The target was a uracil-DNA glycosylase-like domain-containing protein.

Target sequence: MARPRLIRLLEEVRACRLCEDVLPLGPRPVIRAARSARILIIGQAPGTRVHATGIPWNDPSGDRLREWLAMDAETFYDERRIAIMPMGLCYPGRGRSGDLPPRPECAPTWHERVRAELPALRLTLLIGQYAQRYYLAPSGAWRGSLTENVRHYAAVLPGYFPLPHPSPRNRLWLRQRPWFEAEVVPALREAVREALSAAPSA

Starting nanobody, numbered sequentially along the chain: QVQLQESGGGLVQPGGSLRLSCAASGFTLSKYHMSWVRQAPGEGREWVSSIDPSRGRTYYADSVKGRFTIARDNVKNTLYLLMDSLKSDDTAVYYCARIRFGGIFASWGQGTQVTVSS

This is the structural model for those sequences.
Amino acid sequence: MARPRLIRLLEEVRACRLCEDVLPLGPRPVIRAARSARILIIGQAPGTRVHATGIPWNDPSGDRLREWLAMDAETFYDERRIAIMPMGLCYPGRGRSGDLPPRPECAPTWHERVRAELPALRLTLLIGQYAQRYYLAPSGAWRGSLTENVRHYAAVLPGYFPLPHPSPRNRLWLRQRPWFEAEVVPALREAVREALSAAPSA
Amino acid sequence: QVQLQESGGGLVQPGGSLRLSCAASGFTLSKYHMSWVRQAPGEGREWVSSIDPSRGRTYYADSVKGRFTIARDNVKNTLYLLMDSLKSDDTAVYYCARIRFGGIFASWGQGTQVTVSS
Repeated sequence: MARPRLIRLLEEVRACRLCEDVLPLGPRPVIRAARSARILIIGQAPGTRVHATGIPWNDPSGDRLREWLAMDAETFYDERRIAIMPMGLCYPGRGRSGDLPPRPECAPTWHERVRAELPALRLTLLIGQYAQRYYLAPSGAWRGSLTENVRHYAAVLPGYFPLPHPSPRNRLWLRQRPWFEAEVVPALREAVREALSAAPSA
Repeated sequence: QVQLQESGGGLVQPGGSLRLSCAASGFTLSKYHMSWVRQAPGEGREWVSSIDPSRGRTYYADSVKGRFTIARDNVKNTLYLLMDSLKSDDTAVYYCARIRFGGIFASWGQGTQVTVSS
């Protein structure tokens, strides 16, 4: 008896050991998806707390992200509505001043295959420069920096929404750019509301 | 079937004004994210302005902010771009586009030429 294609694919993803030799805590892919998902959240990679629990965004960055989205945990973790797939599915390790970049092999291995099984997507959040470069550069929508992408979010609506990382470590960026909370966050909340709405029928 | 028909372009002097129209048929314009996009000769397409479904929030590229206004008439099912203080850099073919959720541009029309020349 054949199981749904997405379920089988997620089992493949979760069994991935491609980066085993370089991952300091070993492979533990973190991903959540169902075919009905309307929103896909693409962040950088799991941190140590996410690695330990297997629960994506279960950390202070996740708290800020849910605040920006005006979204409670029940909705955020409902995979029937919200899919979560980082650029790197495994904790990449720690560098001098923070976590290492996502493994560059990861998204090319899995992202297109997973997205092909998510026909209901209406909005993809691109959190941080790695997600934004990966998704926006091939079409020419990359504007040279994360700040420029976020400032010009309207150019890629409703398909994508570029965001800065919600980490507490990103406090200076946010303080220097009051337009983000004043102008971008309200637009983000509207895009989320539209993506999760029942309409349009077509 | 979905159709978009742009009109109102023309030749205008710098500092002049034009109003572009986009007549929509086959769908209700106010239920979709609608955009104006332009393409100058030898260049890629450049996003100009958008209006959200329902509440009608408007957005503008920095290059046109304060000079251009997007509007819609839900009775006539028509999208407008009011262009003031035109510059030579605004010379392009202007397209009206309906944007589908999760995708790039799903449909647009033939475009209307705007030429700003002294």

Every structure and every effect on binding below was computed, not measured.

## Variant 1: K31D/H33W/D52S

In the binder's CDR1, H33 lay against target L157 and P158, while K31 had no lasting partner. D52 in CDR2 grazed target E190. Computationally, the binder carrying K31D/H33W/D52S bound more favorably than the start and became the incumbent.

W33 kept the same partners, D31 met target P200, and S52 made no stable contact. A larger ring may have covered the hydrophobic patch better, and removing an acid near target E190 may have eased repulsion, but neither effect was isolated.

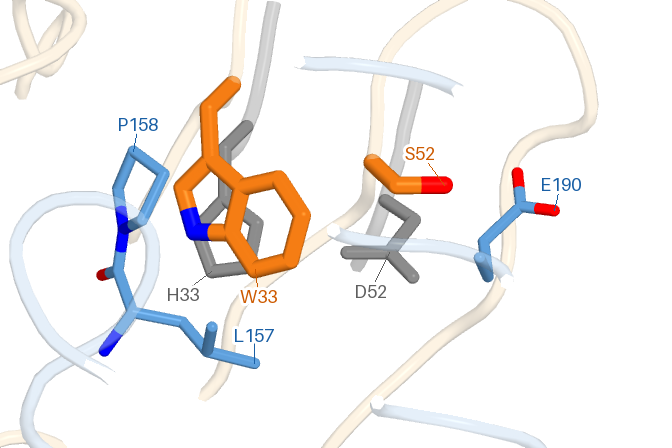
H33W and D52S, with old side chains gray, new ones orange, and target L157, P158 and E190 blue. In every panel, a dashed line is a polar contact in that particular model; some don't hold up in repeat predictions, and the text doesn't count them.

## Variant 2: P53A/Y59I/F101L

In CDR2, P53 touched target E194, and Y59 covered target Y153, A154 and L157. F101 in CDR3 rested on target R122 and P158. The binder was changed by P53A/Y59I/F101L, and the predicted result was severe impairment.

The variant could not be placed reliably on the target. Losing two aromatic rings may have cost packing, though any of the three substitutions could have been responsible.

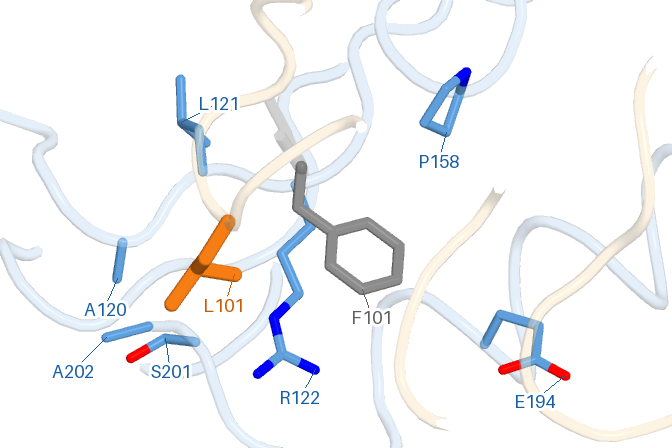
F101L, overlaid on the incumbent's pose, near target R122, P158 and E194.

## Variant 3: Y59K

Y59K put a flexible, charged side chain where the binder's tyrosine had met target Y153, A154 and L157. Basically, it pushed predicted binding sharply downward.

No dependable binding geometry emerged. Lysine was probably a poor match for this largely nonpolar patch.

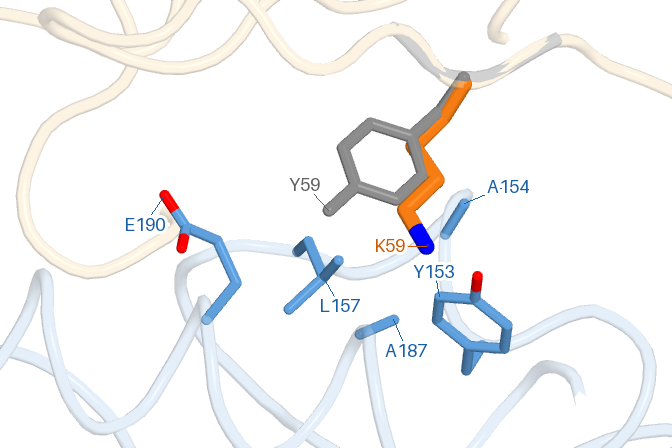
Y59K, overlaid on the incumbent's pose, beside target Y153, A154 and L157.

## Variant 4: S52G/R57S/Y59H

Within CDR2, S52 had no regular partner, R57 leaned on target A187 and E190, and Y59 covered the patch around target A154. Computationally, the binder carrying S52G/R57S/Y59H bound far less favorably than the incumbent.

Its placement was uncertain. Histidine's smaller, more polar ring may have replaced tyrosine poorly, but shortening R57 or loosening the loop with glycine could also have mattered.

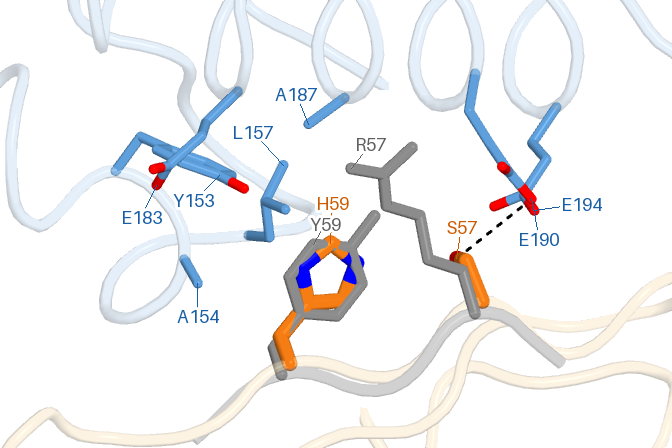
Y59H and R57S near target Y153, A154, L157, A187 and E190.

## Variant 5: Y59I

Y59I alone exchanged the ring lying on target Y153, A154 and L157 for a branched hydrophobic side chain. What followed was a large loss of predicted binding.

The complex was too uncertain to assign contacts. Since isoleucine fared badly, as lysine had, hydrophobicity alone seemed insufficient, and the patch probably suited tyrosine's broad, flat ring.

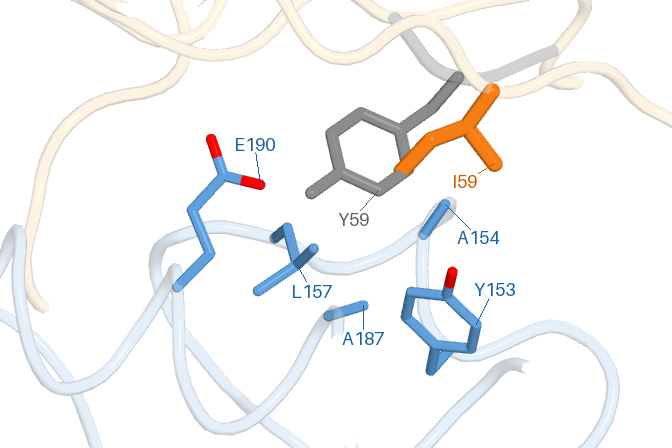
Y59I beside target Y153, A154 and L157.

## Variant 6: P53S/I99L/I104R

Binder P53 sat against target E194. In CDR3, I99 touched target P158, and I104 had no consistent contact. P53S/I99L/I104R pushed predicted binding upward, and this variant became the incumbent.

S53 and the unchanged W33 both now hydrogen-bonded to target E194. L99 stayed on target P158, R104 brushed target R115, and binder R57 left target A187. Supplying donors to the glutamate plausibly helped, although the substitutions were not tested separately.

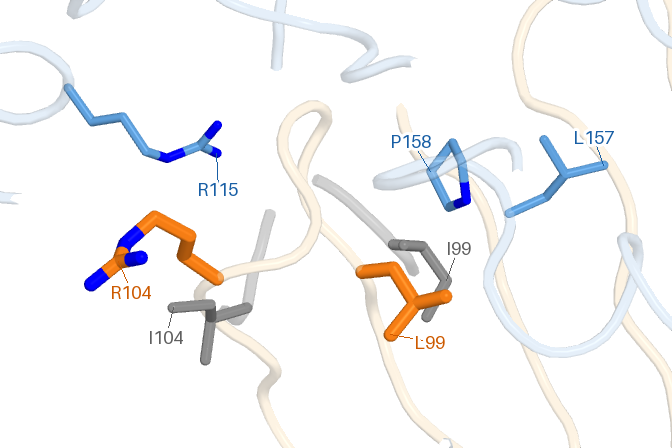
I99L and I104R with target R115, L157 and P158.

## Variant 7: R100G

R100 in CDR3 only skimmed target P158. Computationally, the binder carrying R100G bound much less favorably than the incumbent.

G100 still skimmed that proline, but binder F101 lost its packing on target E194. Binder R57 shifted from target E190 to A187, and S53 gained a backbone hydrogen bond with target E194. These mixed changes did not readily explain the loss. Glycine may have made CDR3 too flexible.

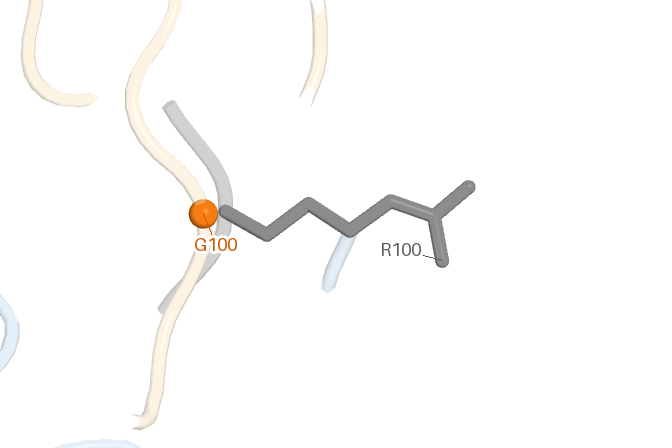
R100G, with no target residue close enough to draw.

## Variant 8: D31N

Binder D31 lightly touched target A202. The binder was changed by D31N, with no net effect on predicted binding, so the incumbent kept D31.

N31 made only glancing contact with target P200, suggesting that the negative charge mattered little at this edge.

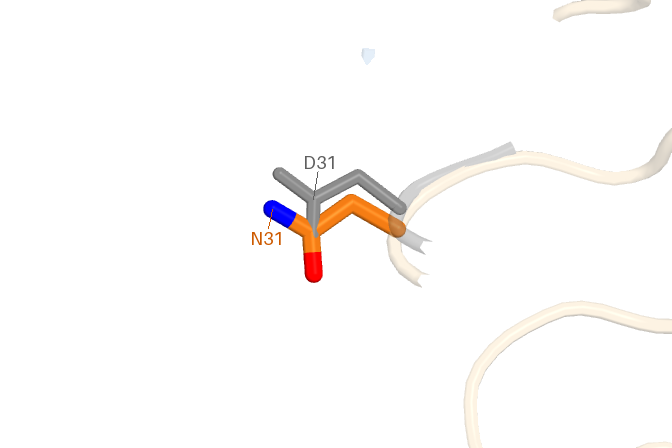
D31N, with no target residue within drawing range.

## Variant 9: D31K/W33Y/F101L

Binder D31 grazed target A202, while W33 lay on target L157 and P158 and hydrogen-bonded to E194. Binder F101 contacted target R122, P158, E194 and S201. D31K/W33Y/F101L drove predicted binding steeply downward.

No trustworthy arrangement was found. Shrinking both aromatic residues around target P158 was a plausible cause, though the charge reversal could not be excluded.

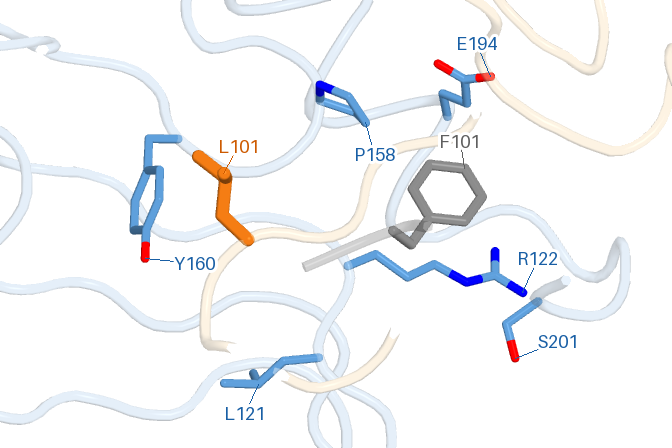
F101L, superimposed on the incumbent's pose, with target R122, P158, E194 and S201.

## Variant 10: Y32M/S54A/F101E

Y32 in CDR1 rested on target A202, S54 in CDR2 brushed target E194, and F101 sat among target R122, P158, E194 and S201. Computationally, the binder carrying Y32M/S54A/F101E bound far worse than the incumbent.

Its position on the target was unresolved. A glutamate at 101 might have paired with target R122, but would also have brought charge against P158 and near the acidic E194. The other substitutions may have contributed.

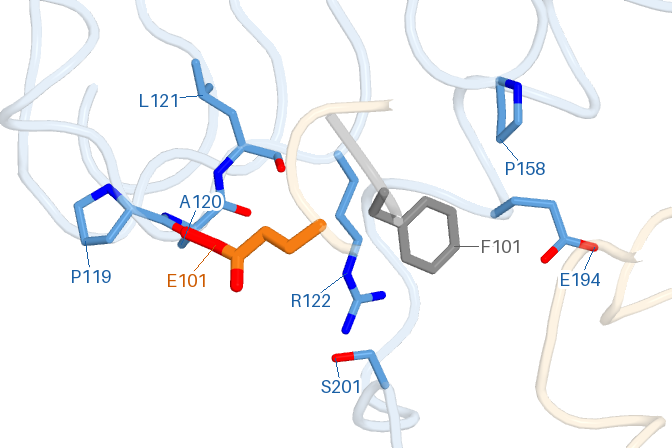
F101E among target R122, P158, E194 and S201.

## Variant 11: A106P

A106, near the end of CDR3, made no persistent target contact. The binder was changed by A106P, and predicted binding was enhanced, making this the incumbent.

P106 also stayed off the target, but binder R104 gained a hydrogen bond to the backbone of target P119. Proline restricts backbone motion and may have held the loop in a useful shape.

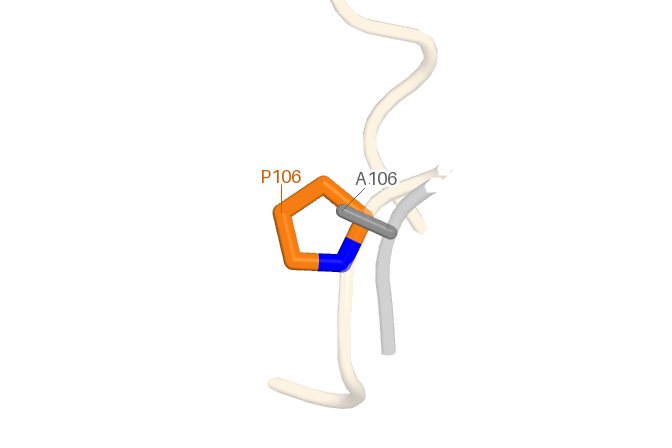
A106P, with no target residue near enough to show.

## Variant 12: G103S

G103 in CDR3 just reached target G159 and Y160. Basically, G103S pushed predicted binding far downward.

S103 had no stable partner, and binder R104 lost its hydrogen bond to target P119. The loop may have needed a backbone conformation that glycine adopts more easily than other residues.

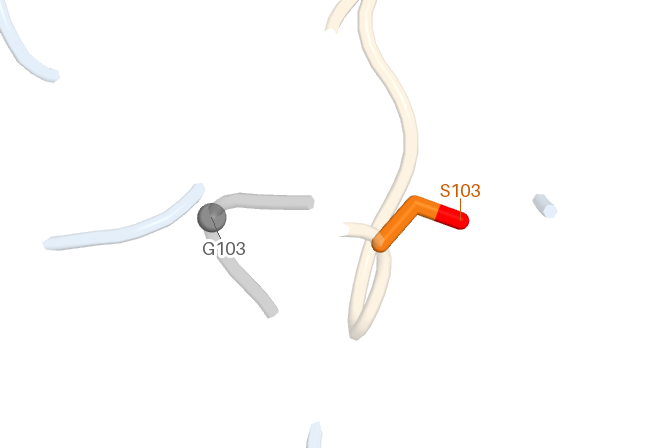
G103S, with the incumbent laid onto the variant's pose and no target residue close enough to draw.

## Variant 13: Y32K/R55G/F101L

Binder Y32 touched target A202, and F101 met target R122, P158 and E194. R55 in CDR2 formed a salt bridge with target E190 while lying against the like-charged R193. Computationally, the binder carrying Y32K/R55G/F101L bound much less favorably than the incumbent.

New contacts could not be assigned with confidence. Removing a salt bridge and two rings at once probably cost too much, with each share unknown.

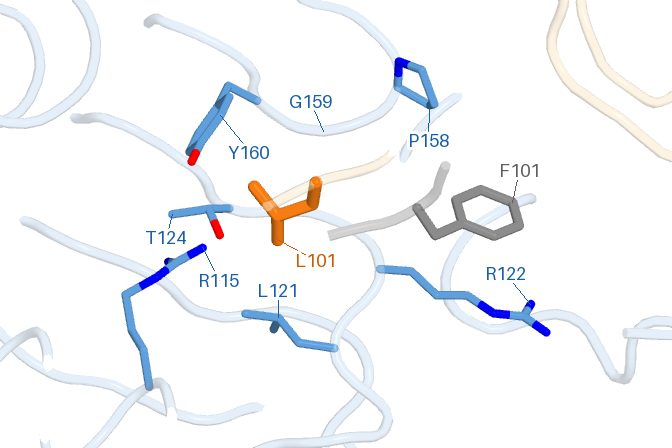
F101L, overlaid on the incumbent's pose, near target R122, P158 and Y160.

## Variant 14: G103F

G103F added a large ring where the binder's glycine had grazed target G159 and Y160. What followed for predicted binding was heavy impairment.

F103 did nestle against target R115 and Y160, but binder R104 lost its bond to target P119, and binder R57 lost a salt bridge with target E190. As with serine, replacing glycine may have distorted the loop, and the added packing did not compensate.

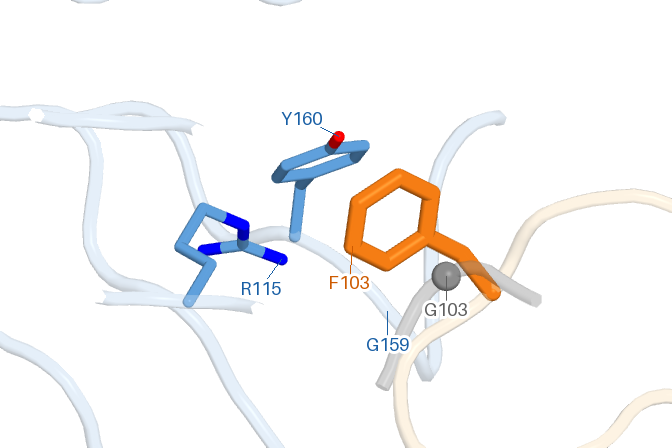
F103 from the G103F substitution beside target R115, G159 and Y160.

## Variant 15: W33M/R55E/G102N

Binder W33 engaged target L157, P158 and E194, and R55 paired with target E190. G102 in CDR3 hydrogen-bonded through its backbone to target R115 and to the backbone of R122. W33M/R55E/G102N sent predicted binding sharply downward.

The variant had no well-defined placement. An acid facing target E190 was probably repelled, although losing the tryptophan ring or the glycine could have mattered as much.

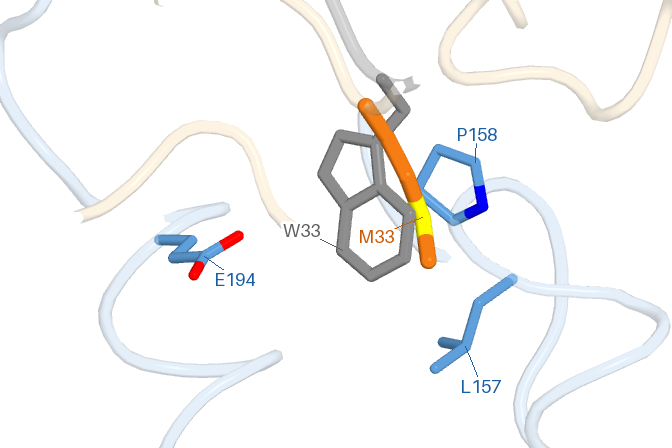
W33M with target L157, P158 and E194.

## Variant 16: D31Y/L99H/G103A

Binder D31 brushed target S201, L99 rested on target P158, and G103 skimmed target G159 and Y160. Computationally, the binder carrying D31Y/L99H/G103A bound far less favorably than the incumbent.

Y31 met target P200 and S201, H99 remained on target P158, and A103 had no lasting contact. Binder S52 and D62 gained hydrogen bonds to target E194 and H152, respectively. However, binder W33 and F101 lost packing on target E194, and G102 lost its backbone pairing with target R122. This fitted a need for glycine at 103, without isolating it.

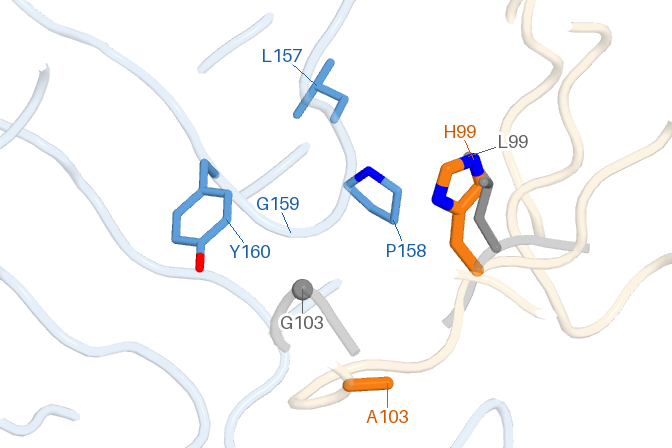
L99H and G103A near target L157, P158, G159 and Y160.

## What the predictions favored

The best design was variant 11, carrying K31D/H33W/D52S/P53S/I99L/I104R/A106P. It was predicted to bind far better than the start, with a confidently modelled interface.

Final sequence: QVQLQESGGGLVQPGGSLRLSCAASGFTLSDYWMSWVRQAPGEGREWVSSISSSRGRTYYADSVKGRFTIARDNVKNTLYLLMDSLKSDDTAVYYCARLRFGGRFPSWGQGTQVTVSS

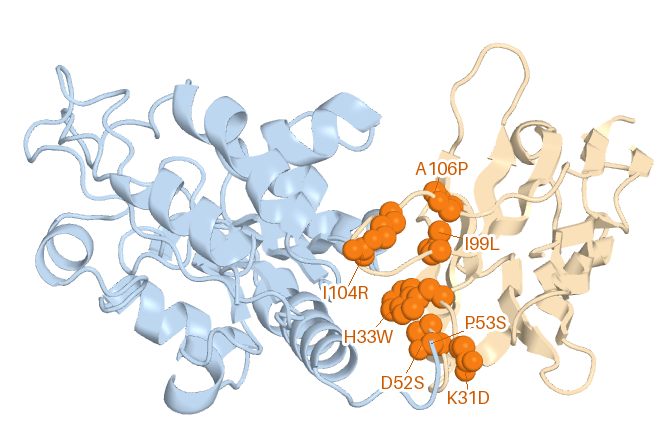
The final complex, with the target pale blue, the binder pale orange, and side chains that differ from the start as orange spheres.

The predictions favored aromatic and hydrophobic cover for target A154, A155, L157 and P158, supplied by binder W33, Y59, L99, F101 and framework W47. The evidence for tyrosine at 59 was direct, whereas positions 33, 99 and 101 changed only alongside others, and W47 was never varied.

The target's acids were best served by complementary partners: hydrogen-bond donors at binder 33 and 53 for E194, and arginines at 55 and 57 for E190. In CDR3, the favored design bonded to target R115 and R122 through the G102 backbone and to target P119 through R104, with R100, G103 and P106 probably supporting the loop's shape.

The predictions argued against replacing the binder's central aromatic rings, placing acids opposite target glutamates, cutting R100 back to glycine, or giving position 103 a side chain, even one that added contacts.